The target was an orphan protein from Gammaproteobacteria, or possibly one domain of it.

Target sequence: MRKLGISIALLALAGCASTNYSDFDVSEAVISKLKINETHNLNERQHKLEISFDYEISEYVDANNLYNCSVQFLALDGTTISISNGKKSPCELNKAKGEKSIVWPTILDKAHSPSEEQLSKIKYPIEYFIAIHQRTGKNTNRIIGKSAIQVSTVKI

Starting binder, a 64-residue minibinder: MSKFFPGVKSDPDLRFQIAYQLNQFAGQIANPDSREDRRELRRERREAIADARELARELRRAAA

The two are predicted to dock like this:
């Protein structure tokens, strides 16, 4: 009974690990004026998103490397895939209100290098959103803002 | 107050955040910068899971 209670609580949390974009409610950061231009040469395994947006972070804390953005690609199981995996992000946000422009490879770009498990979960047409993150520890963060769902124009 | 999930007020939000965080940990642990970094990542993962479990209990009590 004691052993089962601990295992059940952990399994229940893990068993509810699927994500649901529409139920996910974050508004501590706001994304606006989102513009996306796709560039691709699929014969050369090149597929990139040229992204620009305005942002505002509520209760902004002015500290080094506290905020960043990412592109989160939706998988068939409701989880998300991102190339950065929480390491250094090419998208640092250092203002309470600002503008950001980045170039981000998709799961079809050779730079992405998804695992075999991730490849099995890819949904087509690719759906994605822009997320704003706040670091909560050395290797942890939470998503504090999200854009509307975007759909890649590439048909496969 | 939750260290890893400040501001999370609902079960759907918590499920999303912990699922996202566990996926990030899996990638980082698979390709760490060093053995010491992998140990630190595993420690942080345990702490985040424990924090999420406590928050889930708080959210259930609030819903009852």
């Amino acid at each position: 009974m004691r052993k089962l209670g601990i295992s059940i609580a952990l399994l229940a949390l893990a068993g509810c690990a699927s994500t649901n974009y529409s139920d996910f409610d974050v508004s501590e950061a706001v994304i606006s004026k989102l513009k996306i231009n796709e560039t691709h040469n699929l014969n050369e395994r090149q597929h990139k998103l040229e992204i620009s947006f305005d942002y505002e972070i509520s209760e902004y804390v002015d500290a080094n490397n506290l905020y960043n953005c990412s592109v989160q690609f939706l998988a068939l199981d409701g989880t998300t895939i991102s190339i950065s995996n929480g390491k250094k992000s090419p998208c640092e946000l250092n203002k309470a209100k600002g503008e950001k422009s980045i170039v981000w490879p998709t799961i079809l770009d050779k730079a992405h290098s998804p695992s075999e498990e991730q490849l099995s979960k890819i949904k087509y047409p690719i759906e994605y959103f822009i997320a704003i993150h706040q670091r909560t520890g050395k290797n942890t963060n939470r998503i504090i803002g999200k854009s509307a769902i975007q759909v890649s124009t590439v048909k496969i | 107050m939750s260290k890893f999930f400040p501001g999370v007020k609902s079960d759907p939000d918590l499920r999303f955040q912990i699922a996202y965080q566990l996926n990030q940990f899996a990638g980082q642990i698979a390709n760490p910068d060093s053995r010491e970094d992998r140990r630190e990542l595993r420690r942080e993962r345990r702490e985040a899971i424990a924090d999420a479990r406590e928050l889930a209990r708080e959210l259930r009590r609030a819903a009852a």

The site on the target took in the strands and turn from H133 to I143, a neighbouring strand and loop from T79 to K87, and a stretch around F24. The binder met it with an N-terminal loop and two helices. All structures and binding outcomes here came from computed models of the complex, not from measurements. Each mutant was built on and compared with the best design so far, called the parent.

The first mutant combined L41F and A48Y in helix 2, and was predicted to bind better than the starting design. Binder F41 lay against target N139 just as the leucine had, while Y48 brushed target T140, where the alanine had made no steady contact. Binder Y20 lost a hydrogen bond to target H133. These contacts did not explain the gain. Both changes were carried forward.

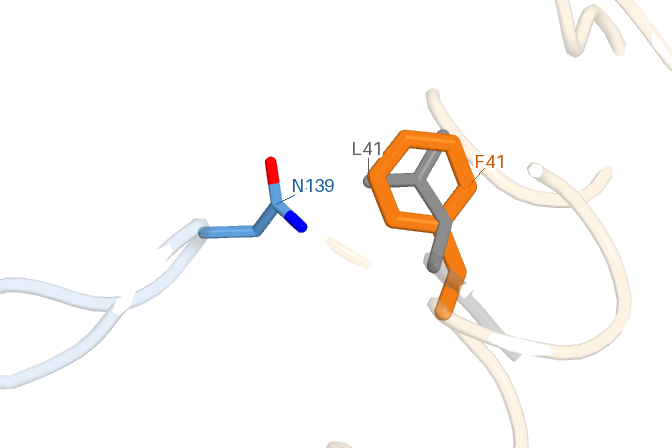
Binder L41F beside target N139, with the old side chain in gray, the new one in orange and the target in blue. In every panel, a dashed line is a polar contact in that particular model; some don't hold up in repeat predictions, and the text doesn't count them.

Introduced together into helix 1, R15F and F16L severely compromised the predicted affinity. In the parent, binder R15 rested on target A17, and binder F16 sat among target T19, N20, F24, T80 and F129. The mutant could not be placed reliably. Losing such a well-surrounded ring was a plausible cause, though R15F may have contributed. The parent was kept.

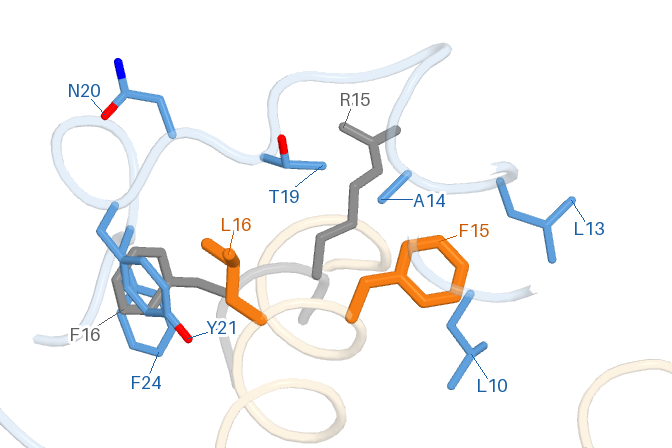
Binder F16L and R15F, with target residues including L10, T19, N20 and F24.

The modelled interface for Q28M, in helix 1, was better than the parent's. The glutamine had only grazed target N139, whereas the methionine packed against it. A flexible, nonpolar side chain probably fitted this turn more closely, outweighing the packing lost between binder D13 and target D25 and between binder F16 and target T19. This mutant became the parent.

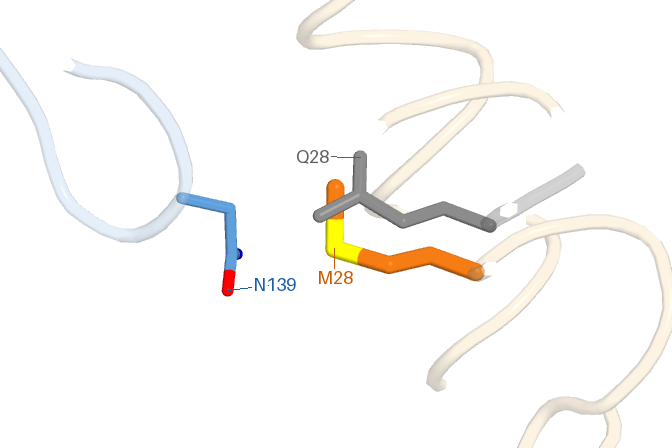
Binder Q28M beside target N139.

With Q17M in helix 1 and A52L in helix 2, the predicted complex weakened sharply. Binder Q17 had lain against target F24, R142 and I143 and hydrogen-bonded to the I143 backbone, while binder A52 had no steady contact. No dependable pose emerged. Methionine cannot replace the amide's hydrogen bond, which made Q17M the likelier cause, although it was not tested alone. Neither change was kept.

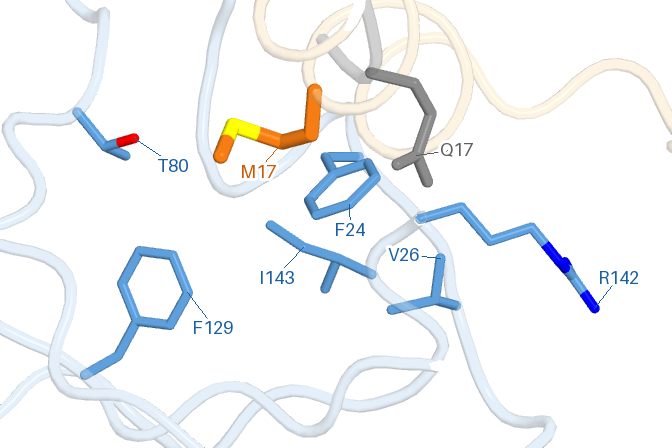
Binder Q17M laid onto the parent's pose, with target residues including F24, R142 and I143.

Relative to the parent, I18V in helix 1 was predicted to bind about the same. The isoleucine had just reached target L10, and the shorter valine made no lasting contact. The binder shifted, with its F16 trading target T80 for T19 and Y21. The extra carbon seemed to matter little, and the parent stayed.

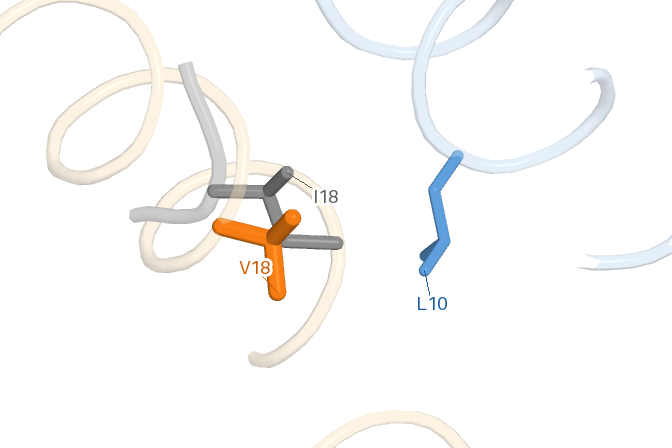
Binder I18V beside target L10.

F25H, in helix 1, gave a much lower predicted affinity. The phenylalanine had packed against target T140, but the histidine only skimmed T140 and N139. Binder Q17 also lost contact with target F24, and binder Y20 with target Q72. A smaller, more polar ring probably covered the threonine's methyl group less well. The change was dropped.

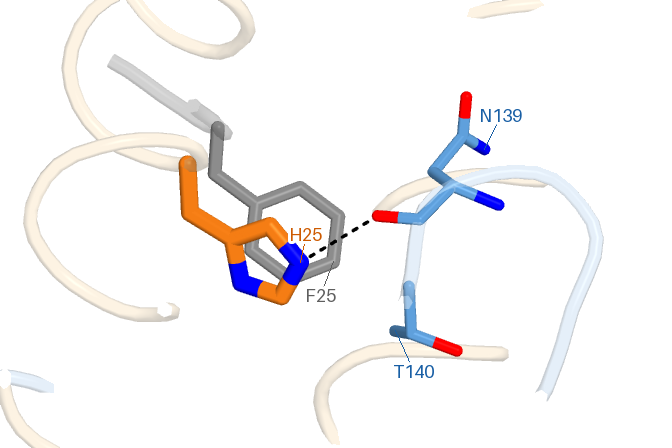
Binder F25H with target N139 and T140.

The computed interface for F41L, which restored the original helix 2 leucine, was better than the parent's. Either side chain lay against target N139, but with leucine, binder D33 and D37 gained salt bridges to target K87. The smaller residue may have left room for that lysine. The result also hinted that A48Y had supplied the first mutant's gain. L41 was carried forward with M28 and Y48.

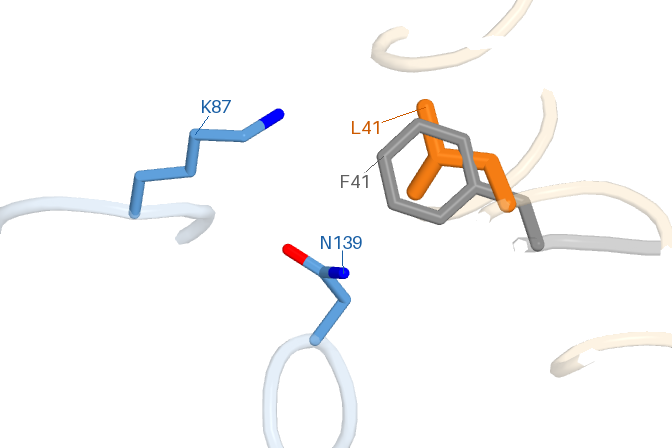
Binder F41L with target K87 and N139.

Owing to F16V and F25L, both in helix 1, the modelled complex weakened greatly. Binder F16 had contacted target N20, F24, T80 and F129. In a shifted pose, valine kept only F24 of these and picked up T19 and Y21. Binder L25 lost the packing on target T140 and hardly reached N139. Smaller aliphatic groups apparently could not stand in for the two rings together, and the parent was retained.

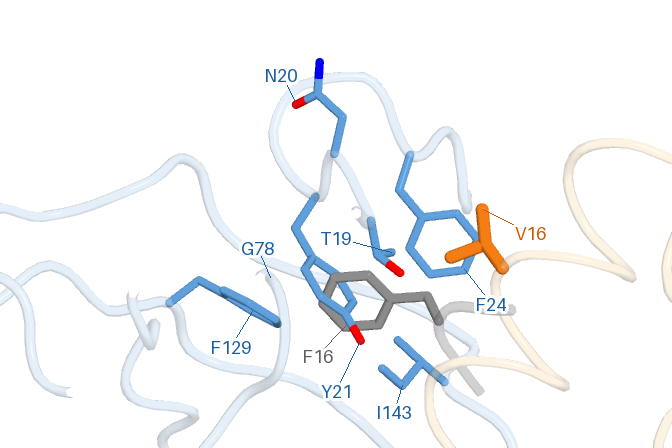
Binder F16V, with target residues including T19, Y21, F24 and F129.

Compared with the parent, D13F in helix 1 was expected to bind worse. The aspartate had touched target F24 and D25 and hydrogen-bonded to the D25 backbone. The phenylalanine lay against target F24 and V26, but its ring could not make that bond, and binder P12, F16 and Q17 each lost packing. The added hydrophobic surface seemingly did not repay these losses, so D13 stayed.

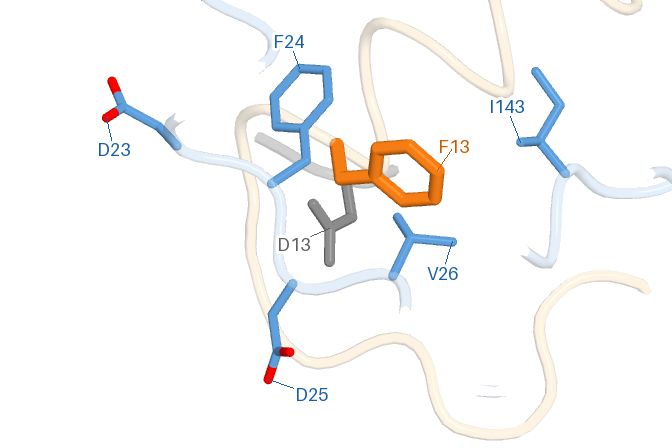
Binder D13F, with target residues including F24, D25 and V26.

Placed in helix 1, P12A and F16N greatly reduced the predicted affinity. The alanine gave up the proline's contact with target D23. The asparagine hydrogen-bonded to the backbone of target N20 and touched T19, D23 and F24, but no longer reached T80 or F129. The binder moved, and its P6 and Y20 lost hydrogen bonds to target R142 and N141, respectively. A new polar bond appeared a poor exchange for ring packing. Both changes were discarded.

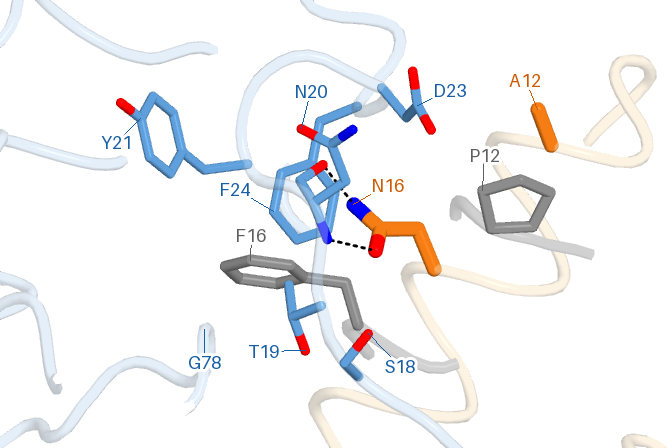
Binder F16N and P12A, with target residues including T19, N20, D23 and F24.

The predicted interface for D13L with R15L, both in helix 1, was far worse than the parent's. Binder L13 still touched target F24 but lacked the hydrogen bond to D25. Binder L15 packed against the target's L13, whereas the arginine had only brushed target A14 and T19. As with D13F, losing the backbone bond may have loosened this end of the helix. The pair was not kept.

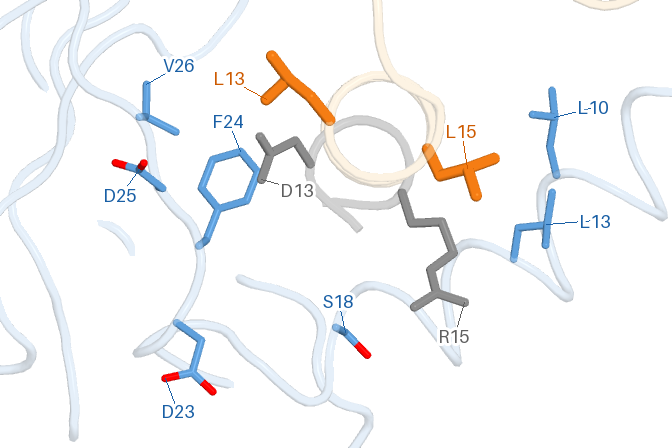
Binder R15L and D13L, with target residues including L13, F24 and D25.

With D13M and M28A in helix 1, the computed complex became much weaker. Binder M13 scarcely met target D25, and binder A28 lost the methionine's contacts with target G86 and N139. Binder F16 also came away from target N20 and T80. Each change removed an interaction that had looked useful, so neither could be singled out. The parent stood.

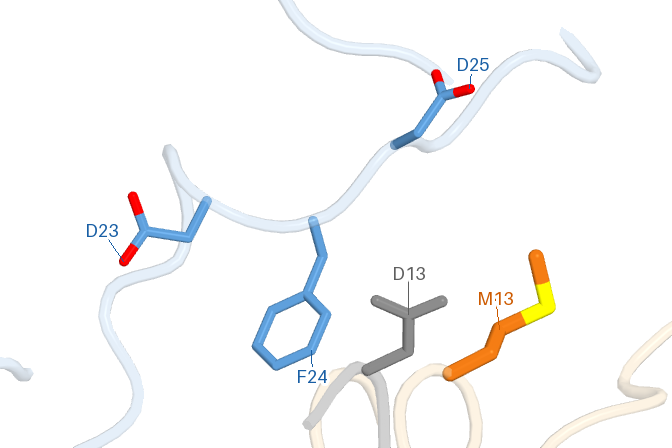
Binder D13M with target D23, F24 and D25.

Relative to the parent, F4V in the N-terminal loop was predicted to bind far worse. Like the phenylalanine, the valine lay against target T140, and it added a backbone hydrogen bond to target T136. However, the pose changed, breaking the hydrogen bonds from binder P6 to target R142 and from binder D13 to target D25. The ring may have helped hold the binder in register, and F4 was retained.

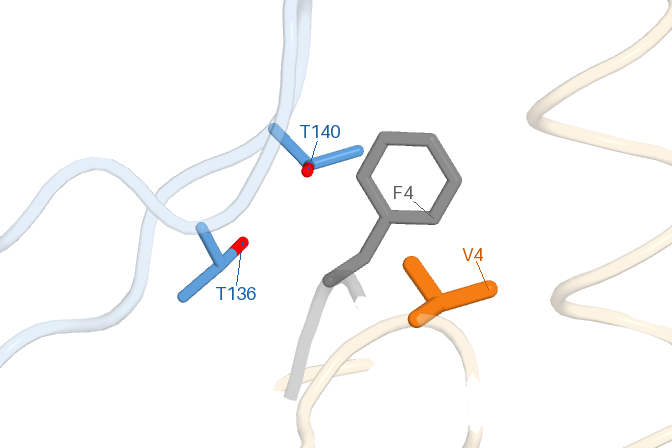
Binder F4V with target T136 and T140.

Introduced into helix 1, Q24Y left the modelled affinity badly compromised. The glutamine had hydrogen-bonded to the backbone of target N85, whereas the tyrosine made only glancing contact with target S82 and N139. The binder shifted, and despite a new salt bridge from its E47 to target K138, its P6, P12 and F16 lost packing. The ring was probably too bulky here, and the change was dropped.

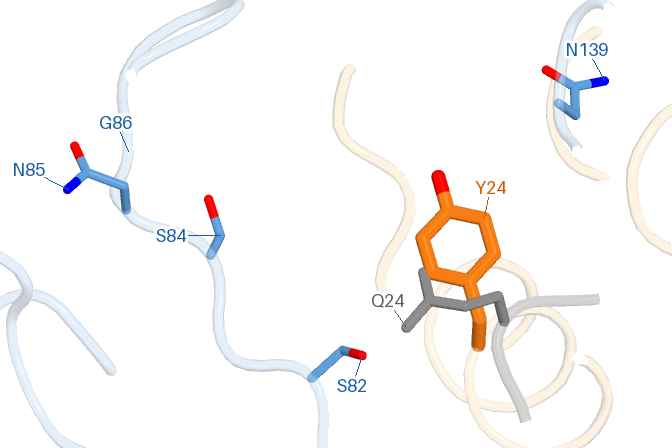
Binder Q24Y, with target residues including S82, N85 and N139.

The interface for K3R in the N-terminal loop with R61E in helix 2 was predicted to be worse than the parent's. Lysine and arginine alike only grazed target T136, and binder position 61 had no steady contact in either form. The salt bridges from binder D33 and D37 to target K87 disappeared, which the local contacts did not explain. Neither change was kept.

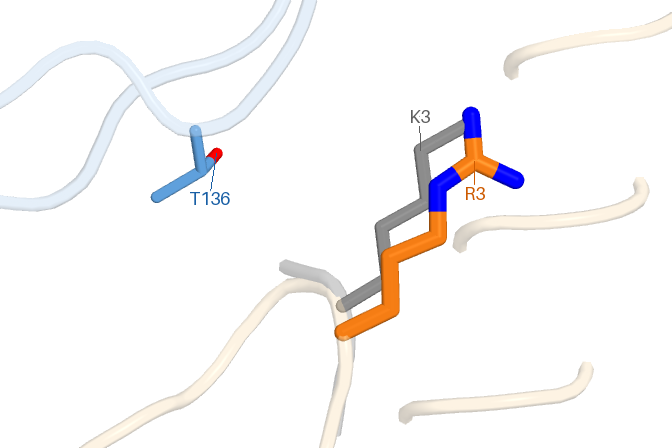
Binder K3R beside target T136.

Owing to F4W in the N-terminal loop and R60M in helix 2, the predicted complex weakened severely. Binder F4 had rested on target T140, while binder R60 had no steady partner. The mutant's position on the target was too uncertain to read contacts from. Tryptophan may have been too large, though an effect of R60M could not be excluded. The parent was unchanged.

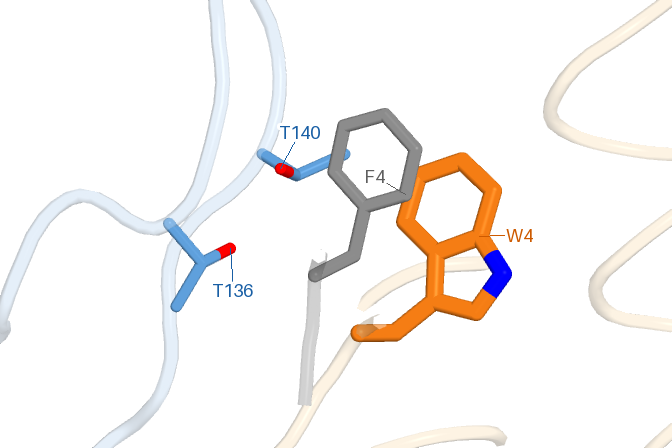
Binder F4W with target T136 and T140.

Against the parent, Q21Y in helix 1 was expected to bind much worse. The glutamine had hydrogen-bonded to the backbone of target N139 and N141 while lying against T140. The tyrosine kept only the T140 contact, and the binder slid out of its earlier pose. An amide, able to both donate and accept, seemed well matched to this exposed backbone. Q21 stayed.

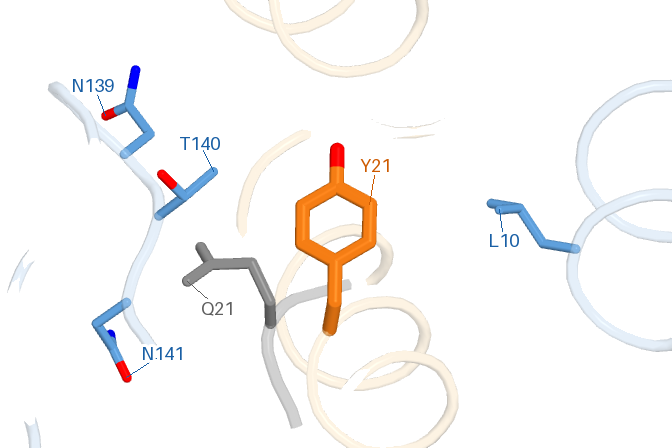
Binder Q21Y with target L10, N139, T140 and N141.

Introduced together into helix 1, D11L and Q24L improved the predicted affinity. Binder position 11 had no steady target contact before or after. Binder L24 exchanged the glutamine's hydrogen bond for packing against target N85. Binder F16 gained contacts with target T19 and D23, and binder N23 with target T79, although binder P6 lost its hydrogen bond to target R142. Leucine may have fitted where tyrosine had not, but an indirect benefit from D11L was also possible. Both changes were kept.

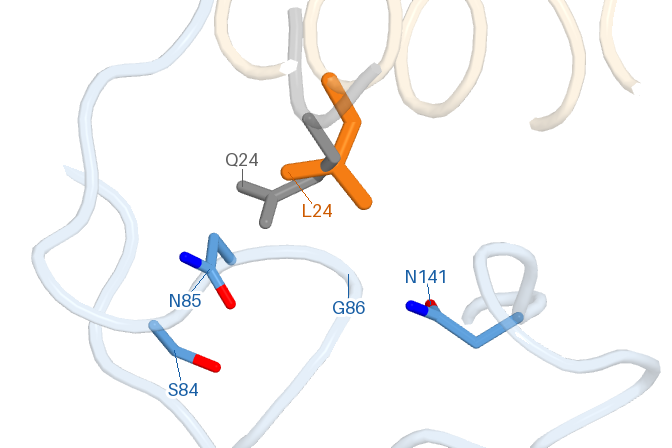
Binder Q24L with target S84, N85, G86 and N141.

That mutant was the best design overall. It carried D11L, Q24L, Q28M and A48Y, had a confidently modelled interface, and was predicted to bind far better than the start.

Final binder: MSKFFPGVKSLPDLRFQIAYQLNLFAGMIANPDSREDRRELRRERREYIADARELARELRRAAA

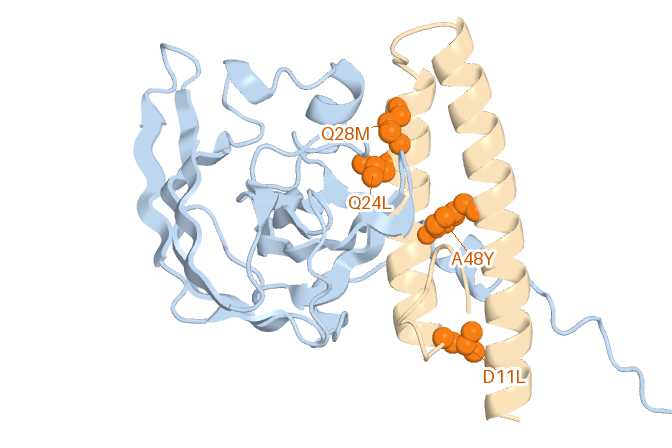
The whole final complex, with the target in pale blue, the binder in pale orange and the side chains that differ from the start as orange spheres.

For this target, the predictions favored an interface carried by helix 1, mixing aromatic packing with hydrogen bonds to the target's backbone. They favored phenylalanine at binder position 16, by target F24, and at binder positions 4 and 25, by target T140. They also favored binder Q17 and Q21 for bonding to the target backbone between N139 and I143, although F16 and Q17 were only ever changed alongside another residue. Binder D13 outranked every hydrophobic replacement, even though in the final model it lacked its backbone bond and sat near the like charge of target E28.

Around target N85 and N139, the preference was for nonaromatic, nonpolar side chains: methionine at binder position 28, leucine at 41 and, jointly with L11, leucine at 24. Acidic binder residues paired with the nearby target lysines, D33 and D37 with K87 and E40 with K138, but were not varied. The predictions argued against replacing the interface phenylalanines, putting bulky rings at binder positions 21, 24 or 41, and trading the polar groups at 13, 17 and 21 for hydrophobic surface.